# Nanobody substitutions against a tetratricopeptide repeat protein

The site on this tetratricopeptide repeat-containing protein from Archangiaceae mixes hydrophobic helical surface with charged side chains around a short loop. A binder has to cover the nonpolar part while leaving the charges paired or in water. All structures and outcomes here come from prediction rather than measurement, and real binding may differ.

Target: MRGRQRRTLDDLLREADLRENDGIFLRATALWKWALWLEPKRTELHERLASTYERMDLRIEAREHLRKAASHYTILGDVDRLVRTMERLQVLSPGK

Starting nanobody: QVQLVESGGGLVQAGGSLRLSCTASGRTSSIYRMAWFRQAPGKEREFLATVKWRSGKTYYMDSVKGRFTISRDKGKNTVYLQMDSLKPEDTAVYYCTATLSESATRGYWGQGTQVTVSS

This is the structural model for those sequences.
Amino acid sequence: MRGRQRRTLDDLLREADLRENDGIFLRATALWKWALWLEPKRTELHERLASTYERMDLRIEAREHLRKAASHYTILGDVDRLVRTMERLQVLSPGK
Amino acid sequence: QVQLVESGGGLVQAGGSLRLSCTASGRTSSIYRMAWFRQAPGKEREFLATVKWRSGKTYYMDSVKGRFTISRDKGKNTVYLQMDSLKPEDTAVYYCTATLSESATRGYWGQGTQVTVSS
Repeated sequence: MRGRQRRTLDDLLREADLRENDGIFLRATALWKWALWLEPKRTELHERLASTYERMDLRIEAREHLRKAASHYTILGDVDRLVRTMERLQVLSPGK
Repeated sequence: QVQLVESGGGLVQAGGSLRLSCTASGRTSSIYRMAWFRQAPGKEREFLATVKWRSGKTYYMDSVKGRFTISRDKGKNTVYLQMDSLKPEDTAVYYCTATLSESATRGYWGQGTQVTVSS
């Protein structure tokens, strides 16, 4: 990645927060995905994406990002966040 | 700063039981939580159960709830996994992990112990 048009991670996160606060959810998700492309290890962004998709009533997309977060937390051994993530997945499951 | 050693794995017939142990050594005073995971051949590592060290509060995945019991002995710095009604699908390497209070995002891992369930 090169060029003066590349956005910094902080700029993307700041704008994503603003768009979500304004209710412009699709724009917010695009910005968080861009941030994830720049730094794929920012696992918390999958949780942000899941929350925003949930507010958009897009449960399939929300669950997909929660599964990605759970996979990362499993690798890290972050059991607290893993348990929280699994509880959120159960809430989004069709049989719950 | 913490070393974890699992034991108690082995070969068992379907329907049988095993008790796994995981003993922590080193800077164990900061242990906040211990947990069990497993990884079967060709599969991703799977979380099974966890216990908070001070309170003893437990959480189980639905896949093992009712068959597996996690417990701890703080005096021995040891977490246990009692596995009952074992199935061939439970065949895996079982890992314990410990989370220290100052290390919120990373766990320490043992080397694992093999459990093989034959039909």

Numbering is sequential along each chain, not by an antibody scheme. At the start, the nanobody's Arg33, Ala35, Phe37, Phe47 and Thr50 surround target Val79. Each mutant is compared with the parent sequence, the best design up to that point. Substitutions are always in the nanobody.

## R33K/T105K

R33K/T105K sharply decreases predicted affinity. In the parent, CDR1 Arg33 lies against target Val79 and forms a salt bridge with Asp80, while CDR3 Thr105 grazes target Leu76, Asp78 and Arg81. The mutant cannot be placed reliably, so neither lysine can be singled out.

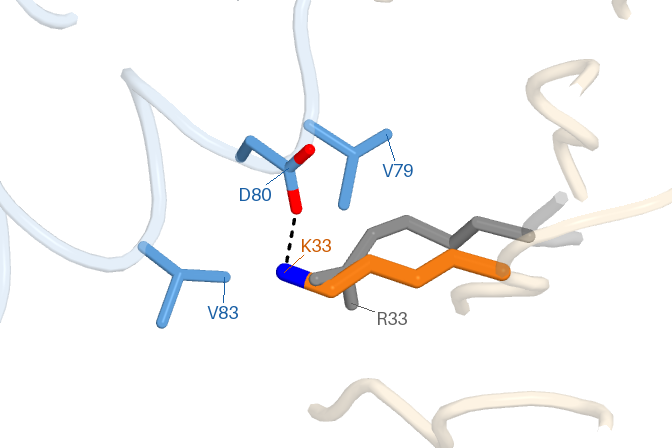
R33K beside target Val79, Asp80 and Val83, with the old side chain gray, the new one orange and the target blue. Here and below, any dashes link polar atoms that lie close in one sampled model; the text counts only contacts that most of the models share.

## R33T

R33T leaves predicted affinity essentially unchanged, and the parent stays. The short threonine only brushes target Val79 and Asp80, and nanobody Phe47 also loses Val79. The salt bridge appears dispensable here, perhaps because pairing the charges barely repays removing their water.

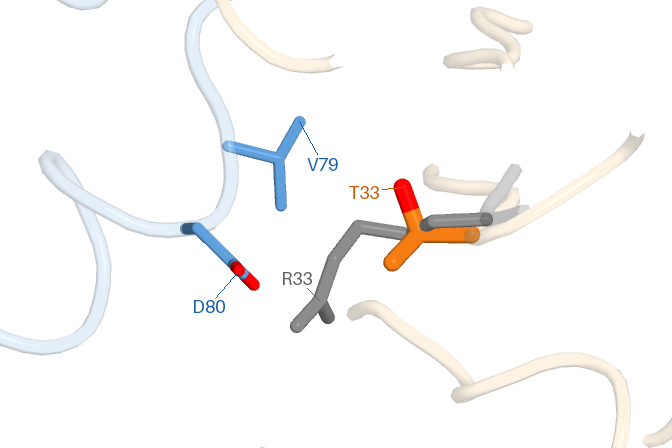
R33T near target Val79 and Asp80.

## Y59W

With Y59W, the modelled interaction gets stronger, and this mutant becomes the parent. Tyr59 in CDR2 rests on target Val83 and Glu87. Tryptophan keeps both, reaches Met86 and hydrogen-bonds to Glu87. Its larger ring and NH donor probably suit this partly nonpolar, partly acidic stretch of helix. The gain comes despite nanobody Glu102 now lying near the like-charged target Asp80.

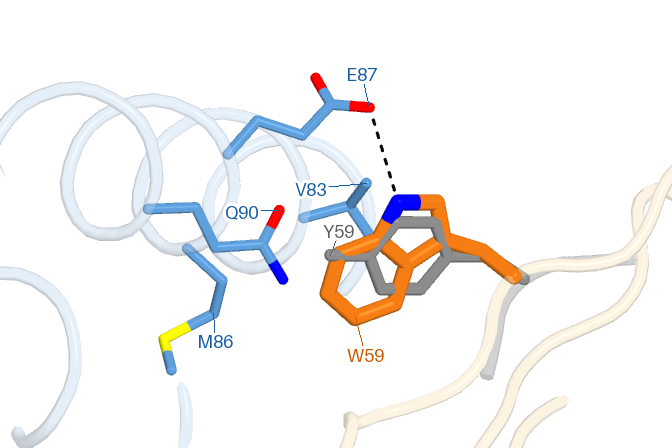
Y59W with target Val83, Met86, Glu87 and Gln90.

## Y32P/S103R

Y32P/S103R is a much poorer predicted binder and is dropped. Tyr32 in CDR1 contacts and hydrogen-bonds to target Asp80, whereas proline has no donor and hardly reaches it. CDR3 Ser103 skims target Arg81, but Arg103 finds no lasting partner. The lost hydrogen bond is a plausible cause, although the substitutions are not tested separately.

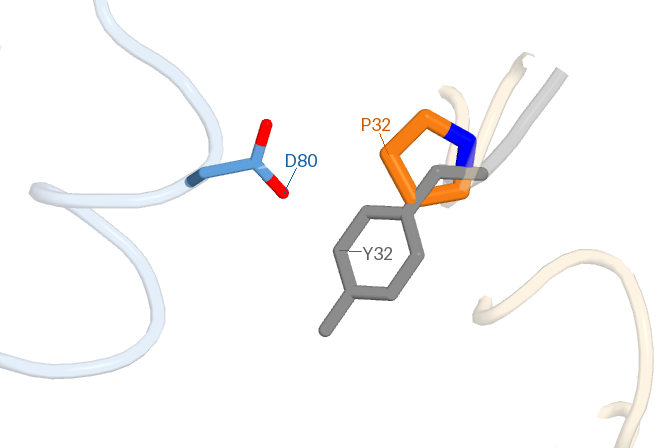
Y32P near target Asp80, with the old binder overlaid on the new pose.

## E102Y/A104R

Predicted affinity increases with E102Y/A104R, and both CDR3 substitutions are carried forward. Tyr102 makes no steady contact but removes a negative charge near target Asp80. Ala104's backbone hydrogen bond to target Arg81 gives way to Arg104's slight contact with Asp78 and Asp80, and nanobody Thr105 settles against Asp78. A more positive loop may suit these aspartates, though the credit cannot be divided.

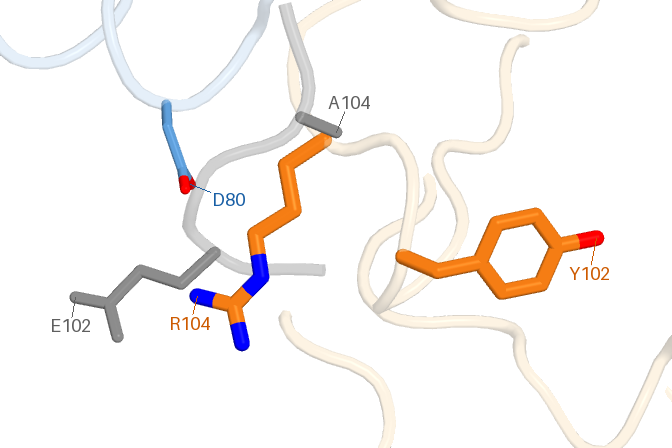
A104R and E102Y around target Asp80.

## R33K/T50N

The modelled interaction gets far weaker with R33K/T50N, so the parent stands. Lys33 keeps the salt bridge to target Asp80 but loses Val79, as does nanobody Phe47. In CDR2, Asn50 touches Val79 as threonine does, but with a more polar group. Poorer nonpolar cover of this valine may explain the combined result.

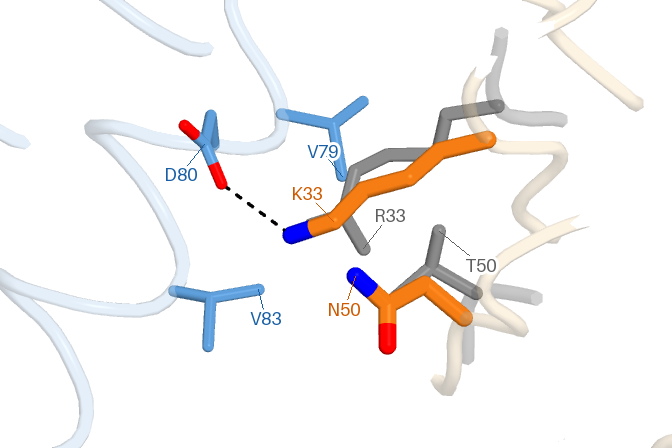
R33K and T50N with target Val79, Asp80 and Val83.

## W59V/G107R

W59V/G107R causes a large decrease in predicted affinity and is discarded. Val59 keeps target Val83 but gives up Met86 and Glu87. In CDR3, Arg107 trades glycine's backbone hydrogen bond with target Leu76 for a hydrogen bond to Gly77 and a salt bridge with Asp78. Nanobody Tyr32 also leaves Asp80. The new polar contacts apparently cannot offset these losses.

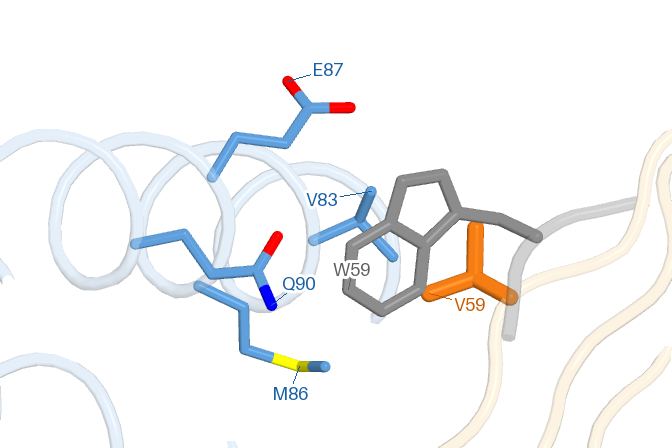
W59V with target Val83, Met86, Glu87 and Gln90.

## T50W/G107R

T50W/G107R is a far poorer predicted binder and is not kept. The parent's Thr50 touches target Val79, and its Gly107 bonds to the Leu76 backbone. The mutant has no dependable pose. Crowding at either small residue is conceivable, but there are no reliable contacts to confirm it.

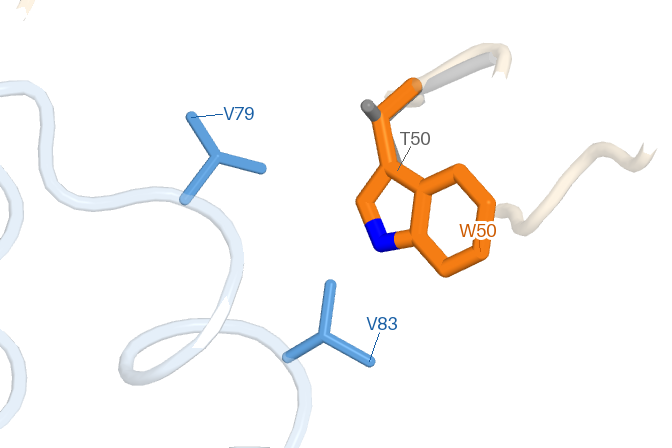
T50W near target Val79 and Val83, with the mutant overlaid on the earlier pose.

## T97L/G107D

Predicted affinity drops steeply with T97L/G107D, leaving the parent in place. In CDR3, Thr97 grazes target Val79, while Leu97 lies against Gly77. Asp107 loses the backbone bond to target Leu76, and nanobody Tyr32 loses its bond to Asp80. Replacing glycine may again disturb the backbone pairing, though leucine could also contribute.

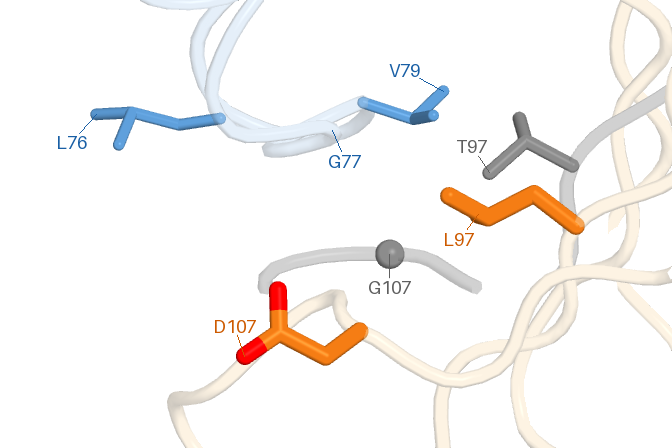
G107D and T97L with target Leu76, Gly77 and Val79.

## S101T

S101T makes no appreciable difference to the modelled interaction and is not adopted. Neither side chain at this CDR3 position has a persistent target contact, so the extra methyl group probably has little to affect.

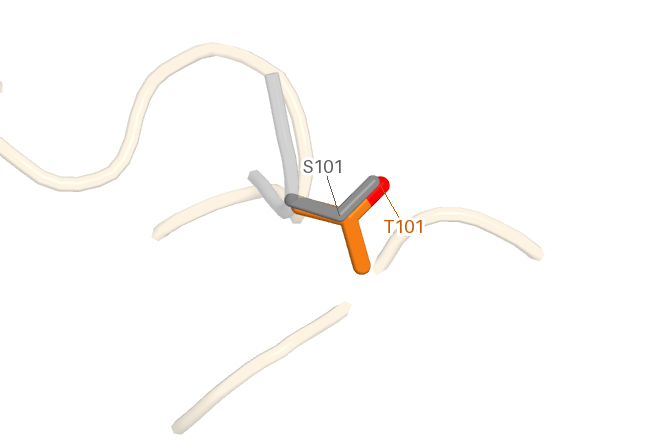
S101T, with no target residue near enough to draw.

## Y32W/T105R

Y32W/T105R is a better predicted binder and becomes the parent. Trp32 preserves tyrosine's packing and hydrogen bond with target Asp80. Arg105 keeps threonine's contact with target Asp78, adds a salt bridge to it and lies against Arg81 despite their like charge. Either the larger ring or the longer reach of arginine could account for the gain.

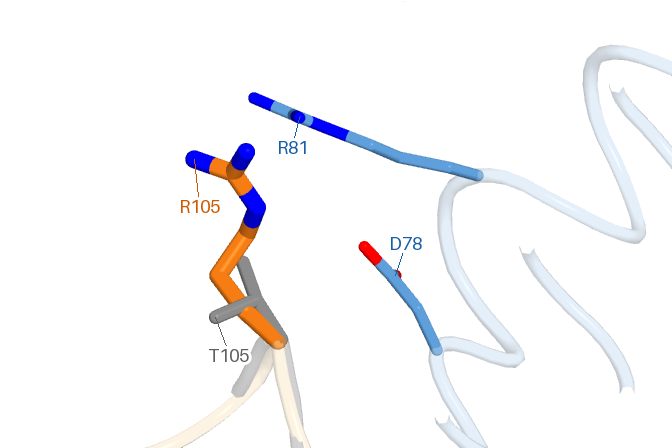
T105R with target Asp78 and Arg81.

## R105E

Predicted affinity holds about level with R105E, and Arg105 is retained. Glutamate gives up the salt bridge and only skims target Leu76, Asp78 and Arg81. With opposite target charges side by side, attraction and repulsion may roughly cancel for either residue. This hints that Trp32 matters more to the preceding gain, without proving it.

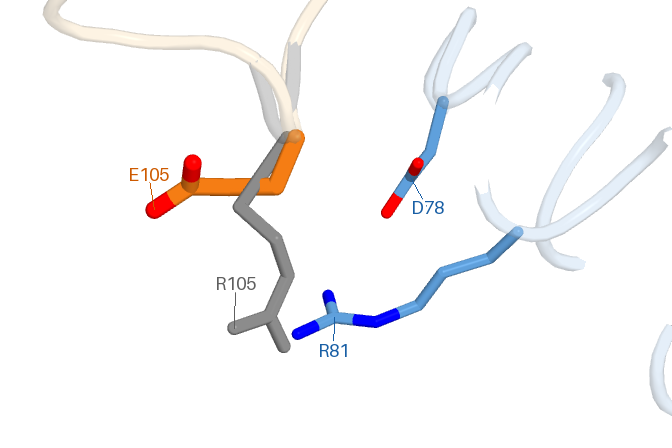
R105E with target Asp78 and Arg81.

## R33Y

R33Y weakens the modelled interaction, so arginine stays. Tyrosine touches target Val79, Asp80 and Val83 but forms no salt bridge. Nanobody Lys57 gains one with target Glu87, while framework Phe37, Arg45 and Phe47 lose Leu82, Thr74 and Val79, respectively. Since threonine is tolerated without the bridge in an earlier parent, the bulky ring disturbing nearby packing is the likelier cause.

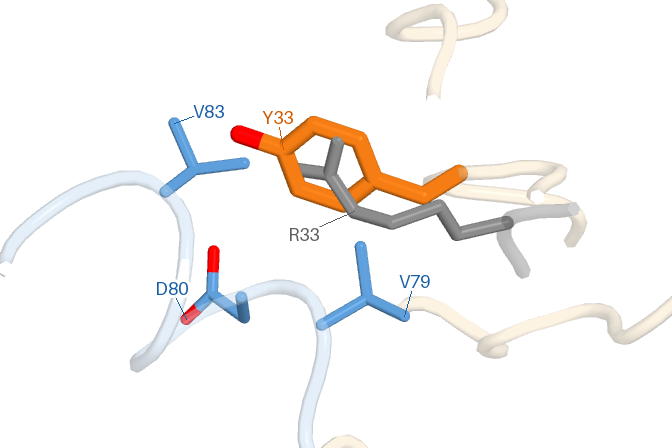
R33Y with target Val79, Asp80 and Val83.

## T50L/R105Y

T50L/R105Y greatly decreases predicted affinity and is set aside. It replaces Thr50 beside target Val79 and Arg105 beside Asp78 and Arg81, and no trustworthy pose emerges. Position 105 tolerates charge reversal, so suspicion falls on the larger Leu50, but tyrosine is not cleared.

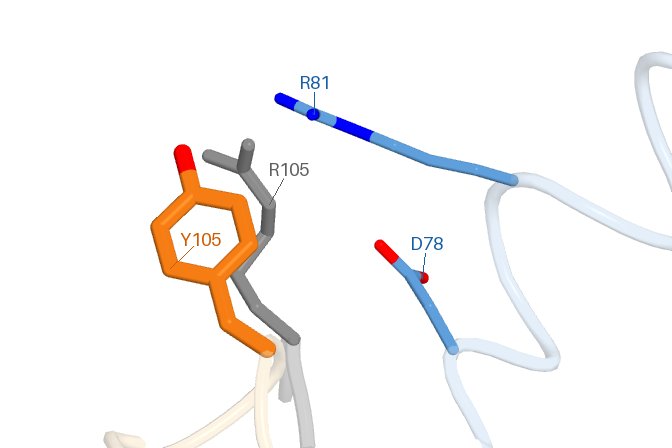
R105Y near target Asp78 and Arg81, with the mutant overlaid on the earlier pose.

## A35L

A35L is a much poorer predicted binder, and the parent is kept. Leucine at this CDR1 position still touches target Val79, but the pose shifts. Nanobody Trp32 loses its hydrogen bond to Asp80, and Arg33 no longer packs against Val79 or Asp80. New contacts, including nanobody Trp59 with target Gln90, do not compensate. Alanine probably leaves room that the valine needs.

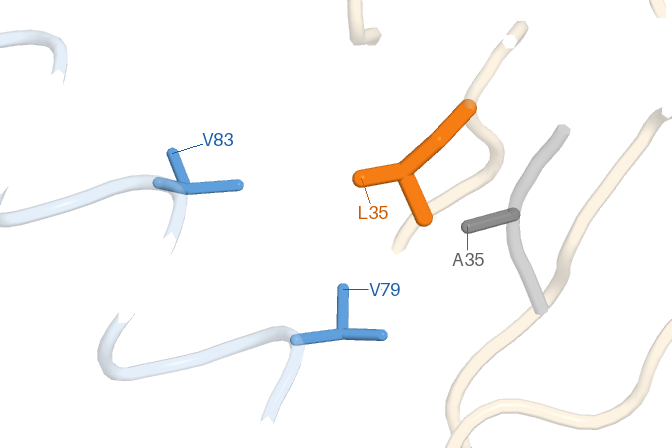
A35L with target Val79 and Val83.

## G107T

Predicted affinity decreases with G107T, and glycine remains. Threonine contacts and hydrogen-bonds to target Gly77 but loses the backbone bond to Leu76. Nanobody Phe37 and Arg45 lose target Leu82 and Thr74, and Trp59 loses its bond to Glu87. This lone substitution suggests that a side chain here obstructs the close approach of the two backbones.

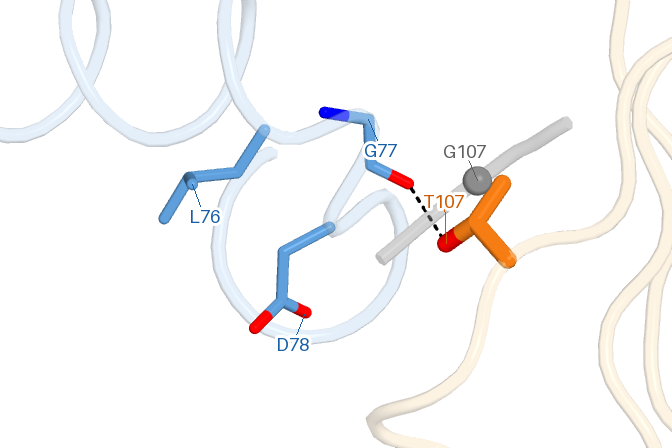
G107T with target Leu76, Gly77 and Asp78.

## Final design

The best design carries Y32W/Y59W/E102Y/A104R/T105R. It is a far better predicted binder than the start, with a confidently modelled interface.

Final nanobody: QVQLVESGGGLVQAGGSLRLSCTASGRTSSIWRMAWFRQAPGKEREFLATVKWRSGKTWYMDSVKGRFTISRDKGKNTVYLQMDSLKPEDTAVYYCTATLSYSRRRGYWGQGTQVTVSS

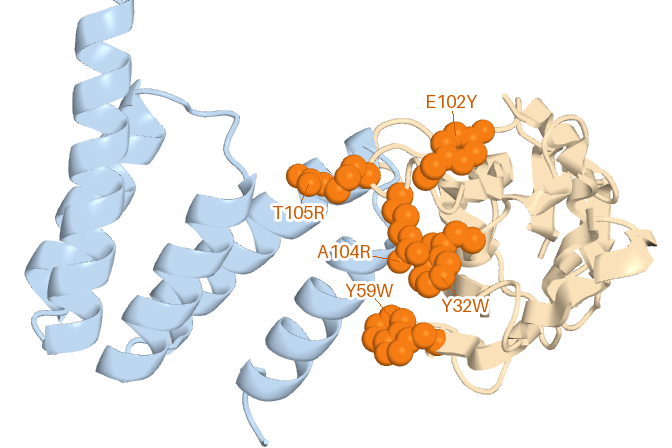
The final complex, with the target pale blue, the binder pale orange and side chains changed from the start as orange spheres.

## What the target wants

The predictions favor a snug pocket for target Val79, with small Ala35 and Thr50 beside aromatic Phe37 and Phe47, which also reach Leu82. Leucine at 35 is unfavorable, as is every replacement tried at 50, though those all accompany another substitution. Glycine is preferred at 107, where it pairs with the target's Leu76 backbone.

Around this core, the predictions favor aromatic hydrogen-bond donors: nanobody Trp59 across target Val83, Met86 and Glu87, and Trp32 at Asp80. A CDR3 without an acid near Asp80 also appears helpful. Arg33 and Arg105 form salt bridges, but each can be replaced with little predicted cost. The main things to avoid are bulk at 33, 35 and probably 50, and trading the backbone bond at 107 for side-chain contacts.